Side-chain changes in a minibinder against a Bowmanella DUF3299 protein

A tyrosine on a loop of the target, flanked by a proline and a phenylalanine, was the landmark of this site on the DUF3299 domain-containing protein from Bowmanella. A helical minibinder of 73 residues was varied against it, each variant being made from the running best. All structures and outcomes were computed, and none was measured experimentally.

Target sequence: MADDFRTIEWEALLPEQDQKAFDEAPPINHSDDPFAVPQADQQEADSIQQQIDEIKRQRLNAALVSTRIRSEFDKQSLRLAGFVVPLEYHADNSVQSAFLVPYFGACIHMPPPPPNQIIYLQFPPGYKVNDIYQAYWLSGILSTQLTENEVATAAYSMQVQALSPYDQ

Starting binder: RRRKRRMLYRLLRRMYRFFRHNKMPLRFFLQLLTDEQAEVMKKIAKMTDEEFEKFFEDNYDWFEKNFLPLYER

This is the structural model for those sequences.
């Protein structure tokens, strides 16, 4: 029978603590002005808010490097869409291992996503990723097995059983 | 040059199509961008394919200056 893979999204892999940290994160400060100054004229209210914002920032920073996982996804037959970063190849030049990442360029051109938002993919021989700019559906058995190498840390891994272009 | 233009167009189209249905990936990607880049990316994510094609062609010099370097090494 055809493999029944439950479709999940990247957000589903976030444990509650990490999801809360992202939900409560303070606004990102993108200032190119070296003379940008915090609002000193609101010091009393801003001091309390600054303390709250600092706690939320610390939680966000922890979530951005978190290896925490959701154990209910271990050994589950799932599919997830993302971009493939090949790592190793079989002798026949098919992909042997790769990372699945939520946006193109992660780990190659840009810093890695949080470890619980990267999946280490293990392919049997015969799979080809002919277009690295394409998003793909990756289907297989997900594990909460951590993989760390010089490229990135992935908090989940997958034994791949199907690969197809993303056409949503 | 023509190759880079074609690559960037196809990449951006694939990314915004993906981001329409995958909001957490978009959030992570936006955190890597300047404010100007992020606003353009959010604008693109709301466009139809036809609107994006015209927008990209009309503004390619901006994309070449502001997005292409993210992917050139």
């Amino acid at each position: 029978m055809a493999d029944d893979f439950r479709t999940i999204e990247w957000e589903a892999l976030l444990p509650e603590q990490d999801q809360k940290a992202f939900d409560e994160a303070p606004p990102i400060n993108h200032s190119d002005d070296p003379f940008a100054v915090p609002q000193a004229d609101q010091q009393e209210a801003d001091s309390i808010q600054q303390q709250i914002d600092e706690i939320k920032r610390q939680r966000l920073n922890a979530a951005l490097v978190s290896t925490r996982i959701r154990s209910e996804f271990d050994k589950q037959s799932l599919r997830l869409a993302g971009f493939v970063v090949p790592l190793e190849y079989h002798a026949d030049n098919s992909v042997q291992s790769a990372f699945l990442v939520p946006y193109f360029g992660a780990c190659i051109h840009m810093p890695p996503p949080p470890p619980n938002q990267i999946i280490y993919l293990q392919f049997p021989p015969g799979y080809k990723v002919n277009d690295i700019y394409q998003a793909y559906w990756l289907s297989g058995i997900l594990s909460t097995q951590l993989t760390e190498n010089e490229v990135a840390t992935a908090a989940y891994s997958m034994q791949v059983q199907a690969l197809s272009p993303y056409d949503q | 040059r023509r190759r880079k233009r074609r690559m960037l167009y196809r990449l951006l189209r694939r990314m915004y199509r993906f981001f329409r249905h995958n909001k957490m990936p978009l959030r992570f990607f936006l955190q890597l961008l300047t404010d100007e880049q992020a606003e353009v990316m959010k604008k693109i994510a709301k466009m139809t394919d036809e609107e994006f094609e015209k927008f990209f062609e009309d503004n390619y010099d901006w994309f070449e200056k502001n997005f292409l370097p993210l992917y050139e090494r």

The N22M variant was predicted to bind more weakly than the starting design. Binder Asn22, in the loop after helix 1, had hydrogen-bonded to target Tyr166, whereas methionine lay against target Glu9. The new contact apparently did not repay the lost bond, and asparagine stayed.

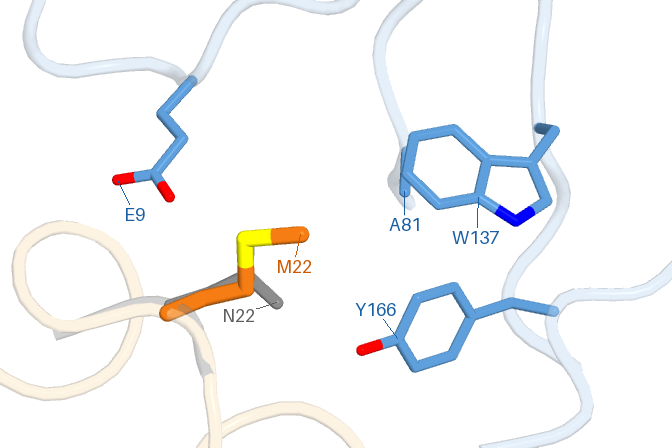
N22M near target Glu9 and Tyr166, with the old side chain gray, the new one orange and target residues blue. Each close-up shows one of several predicted models, with close polar atoms joined by dashes; the text counts only contacts that most of the models share.

The binder was changed by R14S in helix 1, and predicted binding improved. Arginine had formed a salt bridge with target Asp131 and had both hydrogen-bonded to and rested against target Gln134. Serine instead bonded to the backbone of target Tyr133. A short polar group may suit this close approach better than a long, flexible one. The variant became the running best.

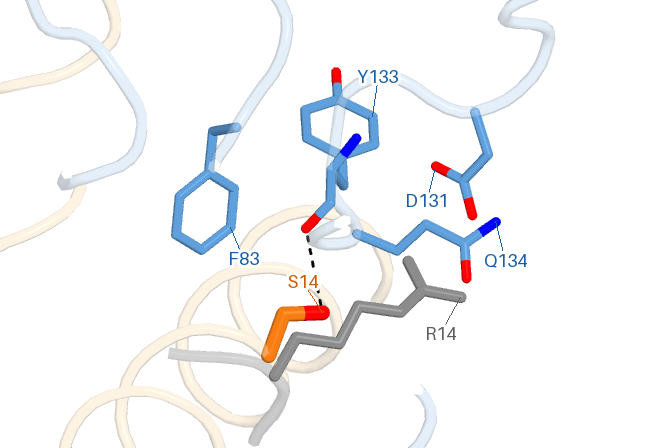
R14S with target Asp131, Tyr133 and Gln134.

According to the structural model, P25V in helix 2 greatly decreased binding. Valine met target Trp10 and Pro102 just as proline had, but binder Phe19 lost target Tyr103, and binder Arg17 and His21 lost target Gln168, although binder Tyr71 gained a backbone hydrogen bond. Proline's rigid ring may help position the neighbouring helices, and it was retained.

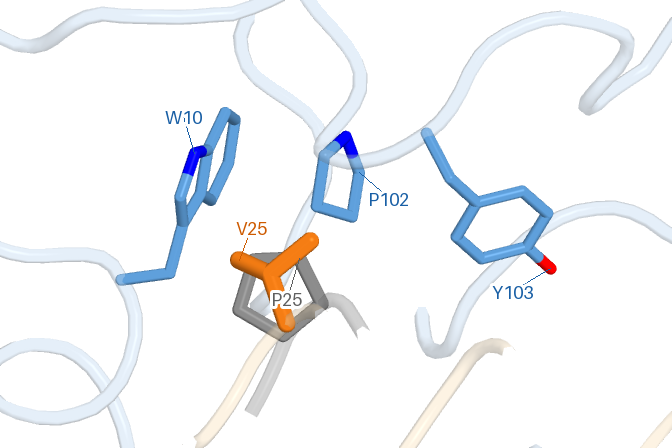
P25V with target Trp10, Pro102 and Tyr103.

The next change, R17F in helix 1, loosened the binder's modelled hold and was set aside. Arginine's hydrogen bond to the backbone of target Gln168 gave way to packing against target Tyr166 and Asp167, while one salt bridge formed elsewhere and another broke. This polar end of the target may prefer a polar partner.

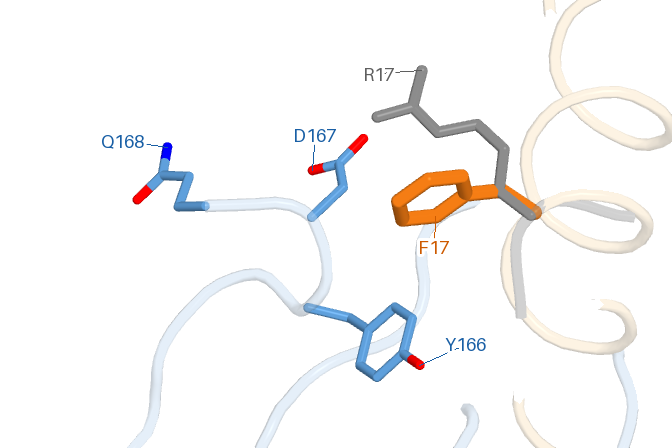
R17F with target Tyr166, Asp167 and Gln168.

Incorporating N22I was expected to reduce affinity sharply. Isoleucine only grazed target Trp10, Ala81 and Tyr166, and binder Met24 lost contact with target Phe22. Like methionine, it gave up the hydrogen bond to Tyr166, and its branching may also have strained the loop. Asn22 again stayed.

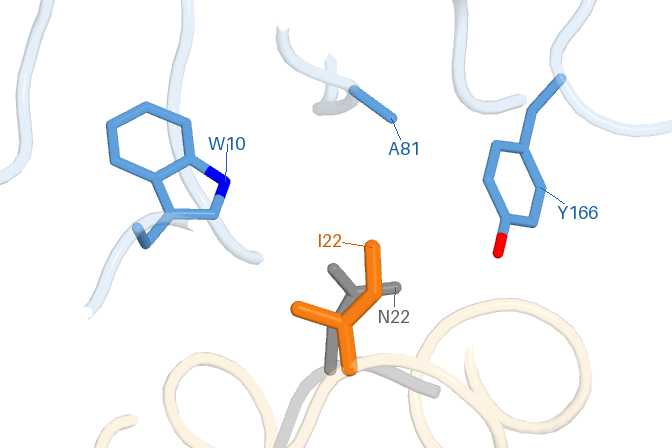
N22I with target Trp10, Ala81 and Tyr166.

The variant combining L11I and R17L in helix 1 was predicted to bind on par with the running best and was not kept. Ile11 preserved leucine's contacts with target Phe104 and Tyr133, while Leu17 surrendered the bond to target Gln168 and hardly reached its neighbours. The mutations could have been individually neutral or could have offset each other.

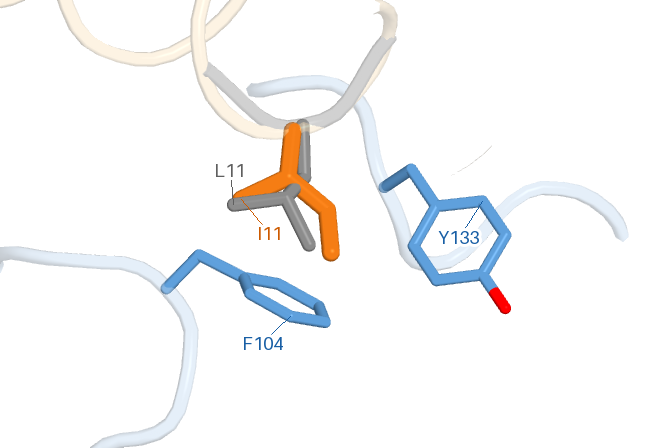
L11I with target Phe104 and Tyr133.

Changing the binder by F28L in helix 2 enhanced computed binding. Leucine kept the ring's contacts with target Phe22, Tyr103, Pro114 and Gln117 and added Pro102, though helix 1 lost contacts with target Tyr133 and Gln168. The smaller side chain perhaps settled more easily into this largely hydrophobic pocket. F28L joined R14S in the running best.

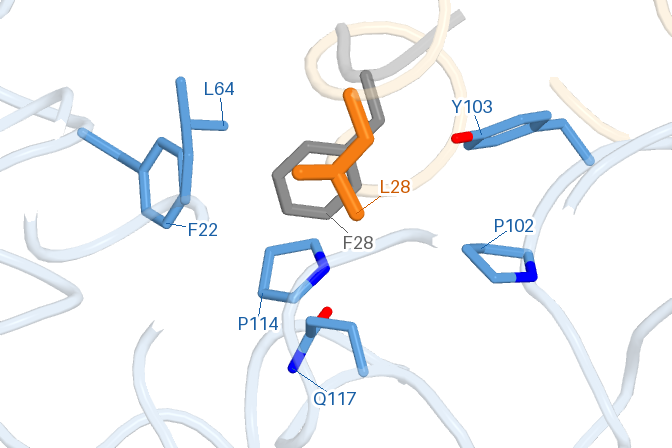
F28L among target Phe22, Pro102, Tyr103, Pro114 and Gln117.

In the model, R10A together with L28F decreased binding. Alanine in helix 1 removed a salt bridge to target Asp131 and most of the contact with target Tyr133, while the restored phenylalanine lost target Pro102. The reversal alone could explain the decline, so the cost of losing binder Arg10 remained uncertain. Neither mutation was kept.

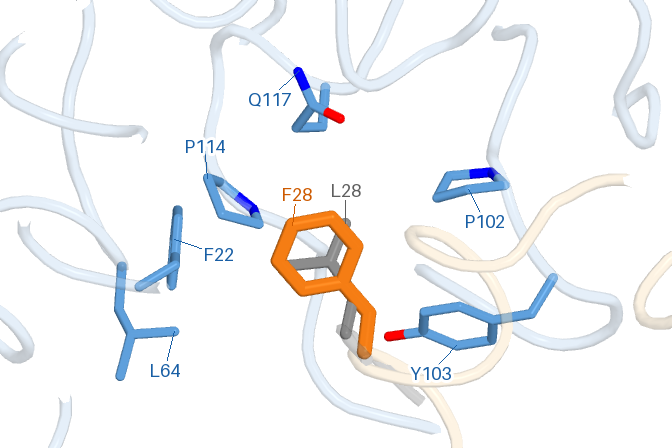
L28F among target Phe22, Pro102, Tyr103, Pro114 and Gln117.

With E57N, the predicted hold was neither tighter nor looser. This helix 4 position made no lasting contact with the target as either glutamate or asparagine, which probably explains the indifference. The running best was unchanged.

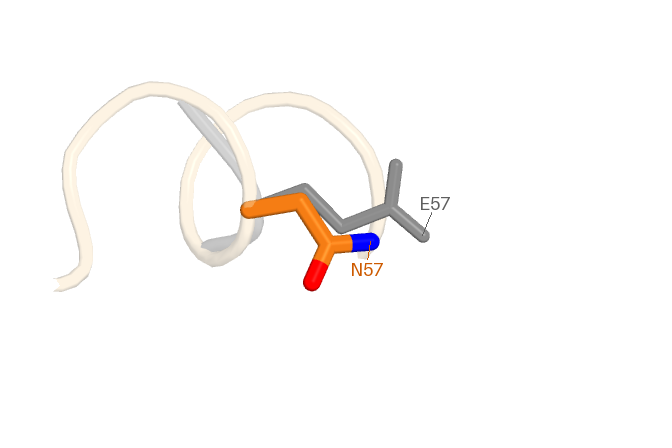
E57N, with no target residue near enough to be drawn.

Incorporating R27E and A38G was not expected to alter affinity appreciably. Binder Arg27 in helix 2 had leaned on target Phe22 and paired with target Asp23, whereas glutamate merely brushed Phe22. Glycine in helix 3 removed a faint contact with target Ile28. The salt bridge seemed dispensable in this combination, but the pair was not adopted.

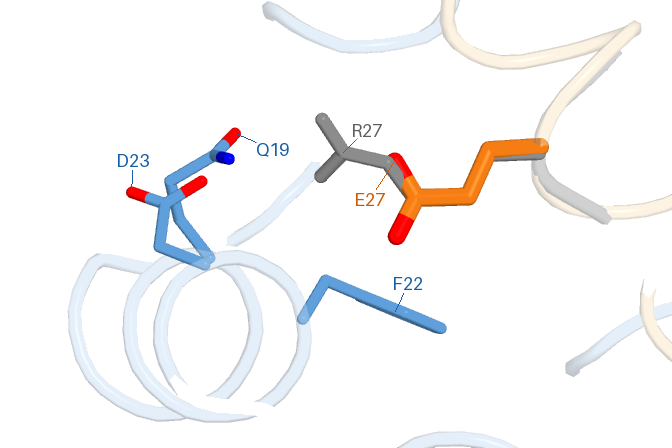
R27E with target Gln19, Phe22 and Asp23.

The variant carrying L11I and Y16G in helix 1 was predicted to bind more strongly than the running best. Binder Leu11 by now touched only target Phe104, and isoleucine reached Tyr133 as well. Position 16 had no persistent target contact before or after. Binder Met15 gained target Tyr103, while binder Tyr71 lost its bond to the Phe104 backbone. Better hydrophobic packing may have helped, but neither mutation was tested alone. Both were carried forward.

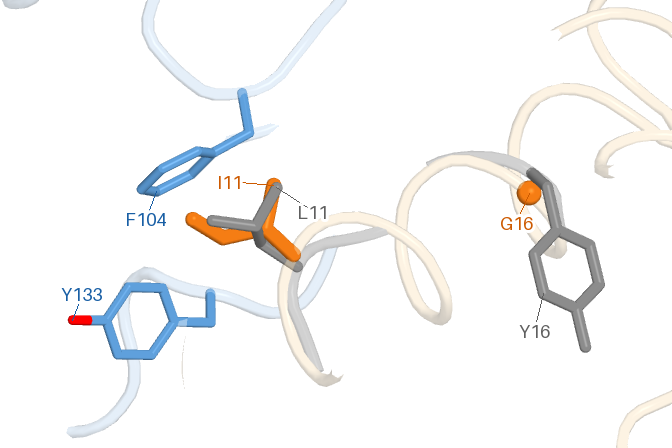
L11I and Y16G with target Phe104 and Tyr133.

The binder was next changed by L28V, with no net effect on modelled binding. Valine held on to target Phe22 and Tyr103 but lost Pro102, Pro114 and Gln117, suggesting that the aromatic partners mattered most. Leucine remained.

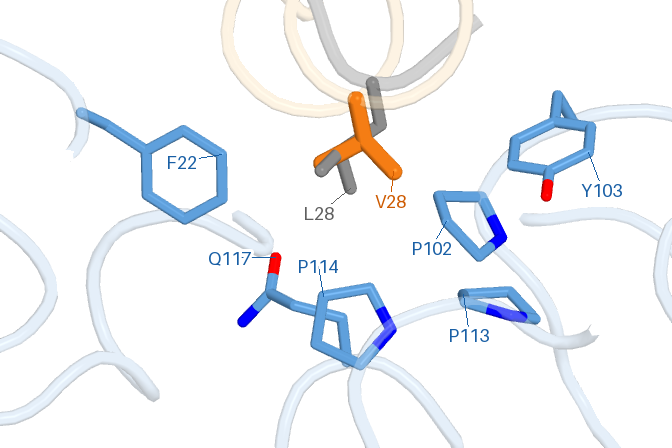
L28V with target Phe22, Pro102, Tyr103 and Pro114.

According to the model, M24R with P25F greatly decreased binding, and both were dropped. Binder Met24 in helix 2 had nestled against target Trp10, Glu11, Leu14 and Phe22, but arginine kept only Glu11, forming a salt bridge with it. Phe25 still met target Trp10 and Pro102. Given the P25V result, losing proline was a plausible cause, though this variant could not separate the two mutations.

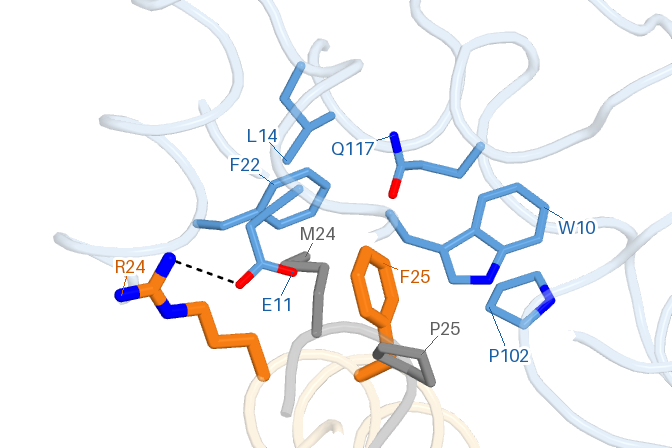
M24R and P25F with target Trp10, Glu11, Leu14, Phe22 and Pro102.

The change M24E left the computed hold about the same and was not kept. Glutamate lay against target Trp10, Glu11 and Leu14, losing only Phe22. Position 24 could apparently tolerate a charge when most of its packing survived.

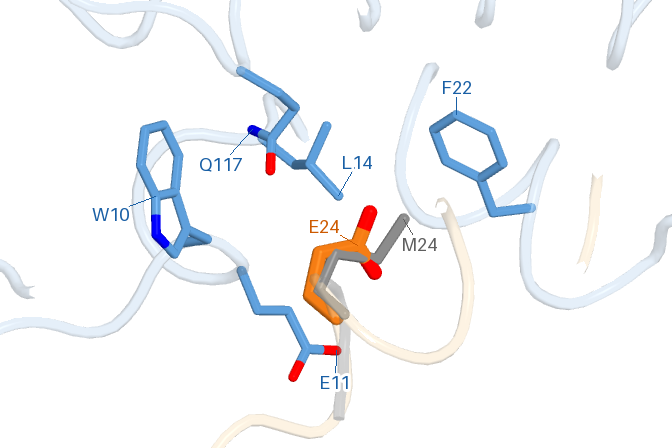
M24E with target Trp10, Glu11, Leu14 and Phe22.

Incorporating L28I was expected to leave affinity much as it was, so leucine stayed. Isoleucine kept all of leucine's partners except target Pro102, which binder Phe18 picked up. Because valine also lacked that contact without penalty, phenylalanine's disadvantage more likely came from its bulk or shape than from missing Pro102.

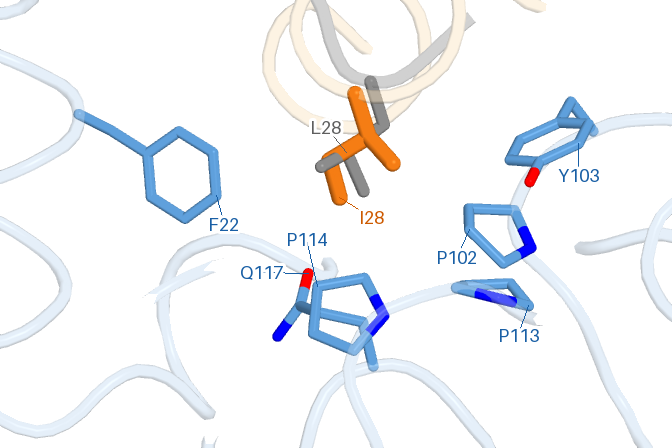
L28I with target Phe22, Pro102, Tyr103, Pro114 and Gln117.

The best design overall carried L11I, R14S, Y16G and F28L. It was predicted to bind far better than the start, and its interface was modelled with confidence.

Final binder: RRRKRRMLYRILRSMGRFFRHNKMPLRLFLQLLTDEQAEVMKKIAKMTDEEFEKFFEDNYDWFEKNFLPLYER

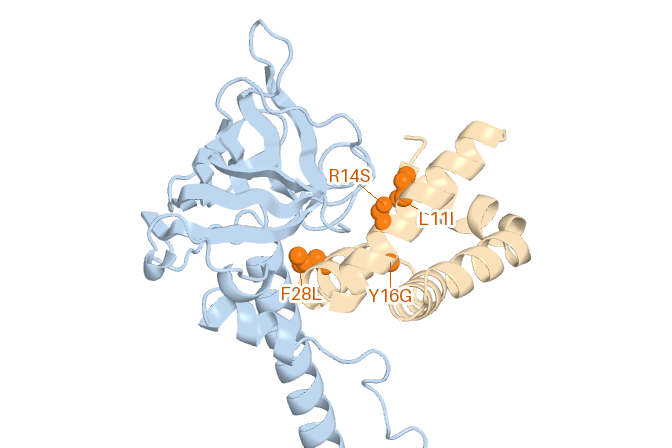
The final complex, with the target pale blue, the binder pale orange and side chains that differ from the start as orange spheres.

For this target, the predictions favor hydrophobic coverage of the loop bearing Tyr103, Phe104 and Met110, supplied by binder Ile11, Met15, Phe19, Leu28, Phe29, Leu32, Leu70 and Tyr71, with binder Phe18 against the strand around target Phe83. Of these, only positions 11 and 28 were varied, so the case for the others rests on modelled contacts. Position 28 is best served by leucine, isoleucine or valine rather than phenylalanine.

Around that core, the predictions favor a small polar serine at binder position 14 to reach the Tyr133 backbone, asparagine at 22 to bond with target Tyr166, and proline at 25 beside target Trp10. Binder positions 24, 27 and 57 appear more forgiving. The changes to avoid are hydrophobic replacements for Asn22, phenylalanine in place of Arg17, and removal of Pro25, even when the substitute seems to touch the same target residues.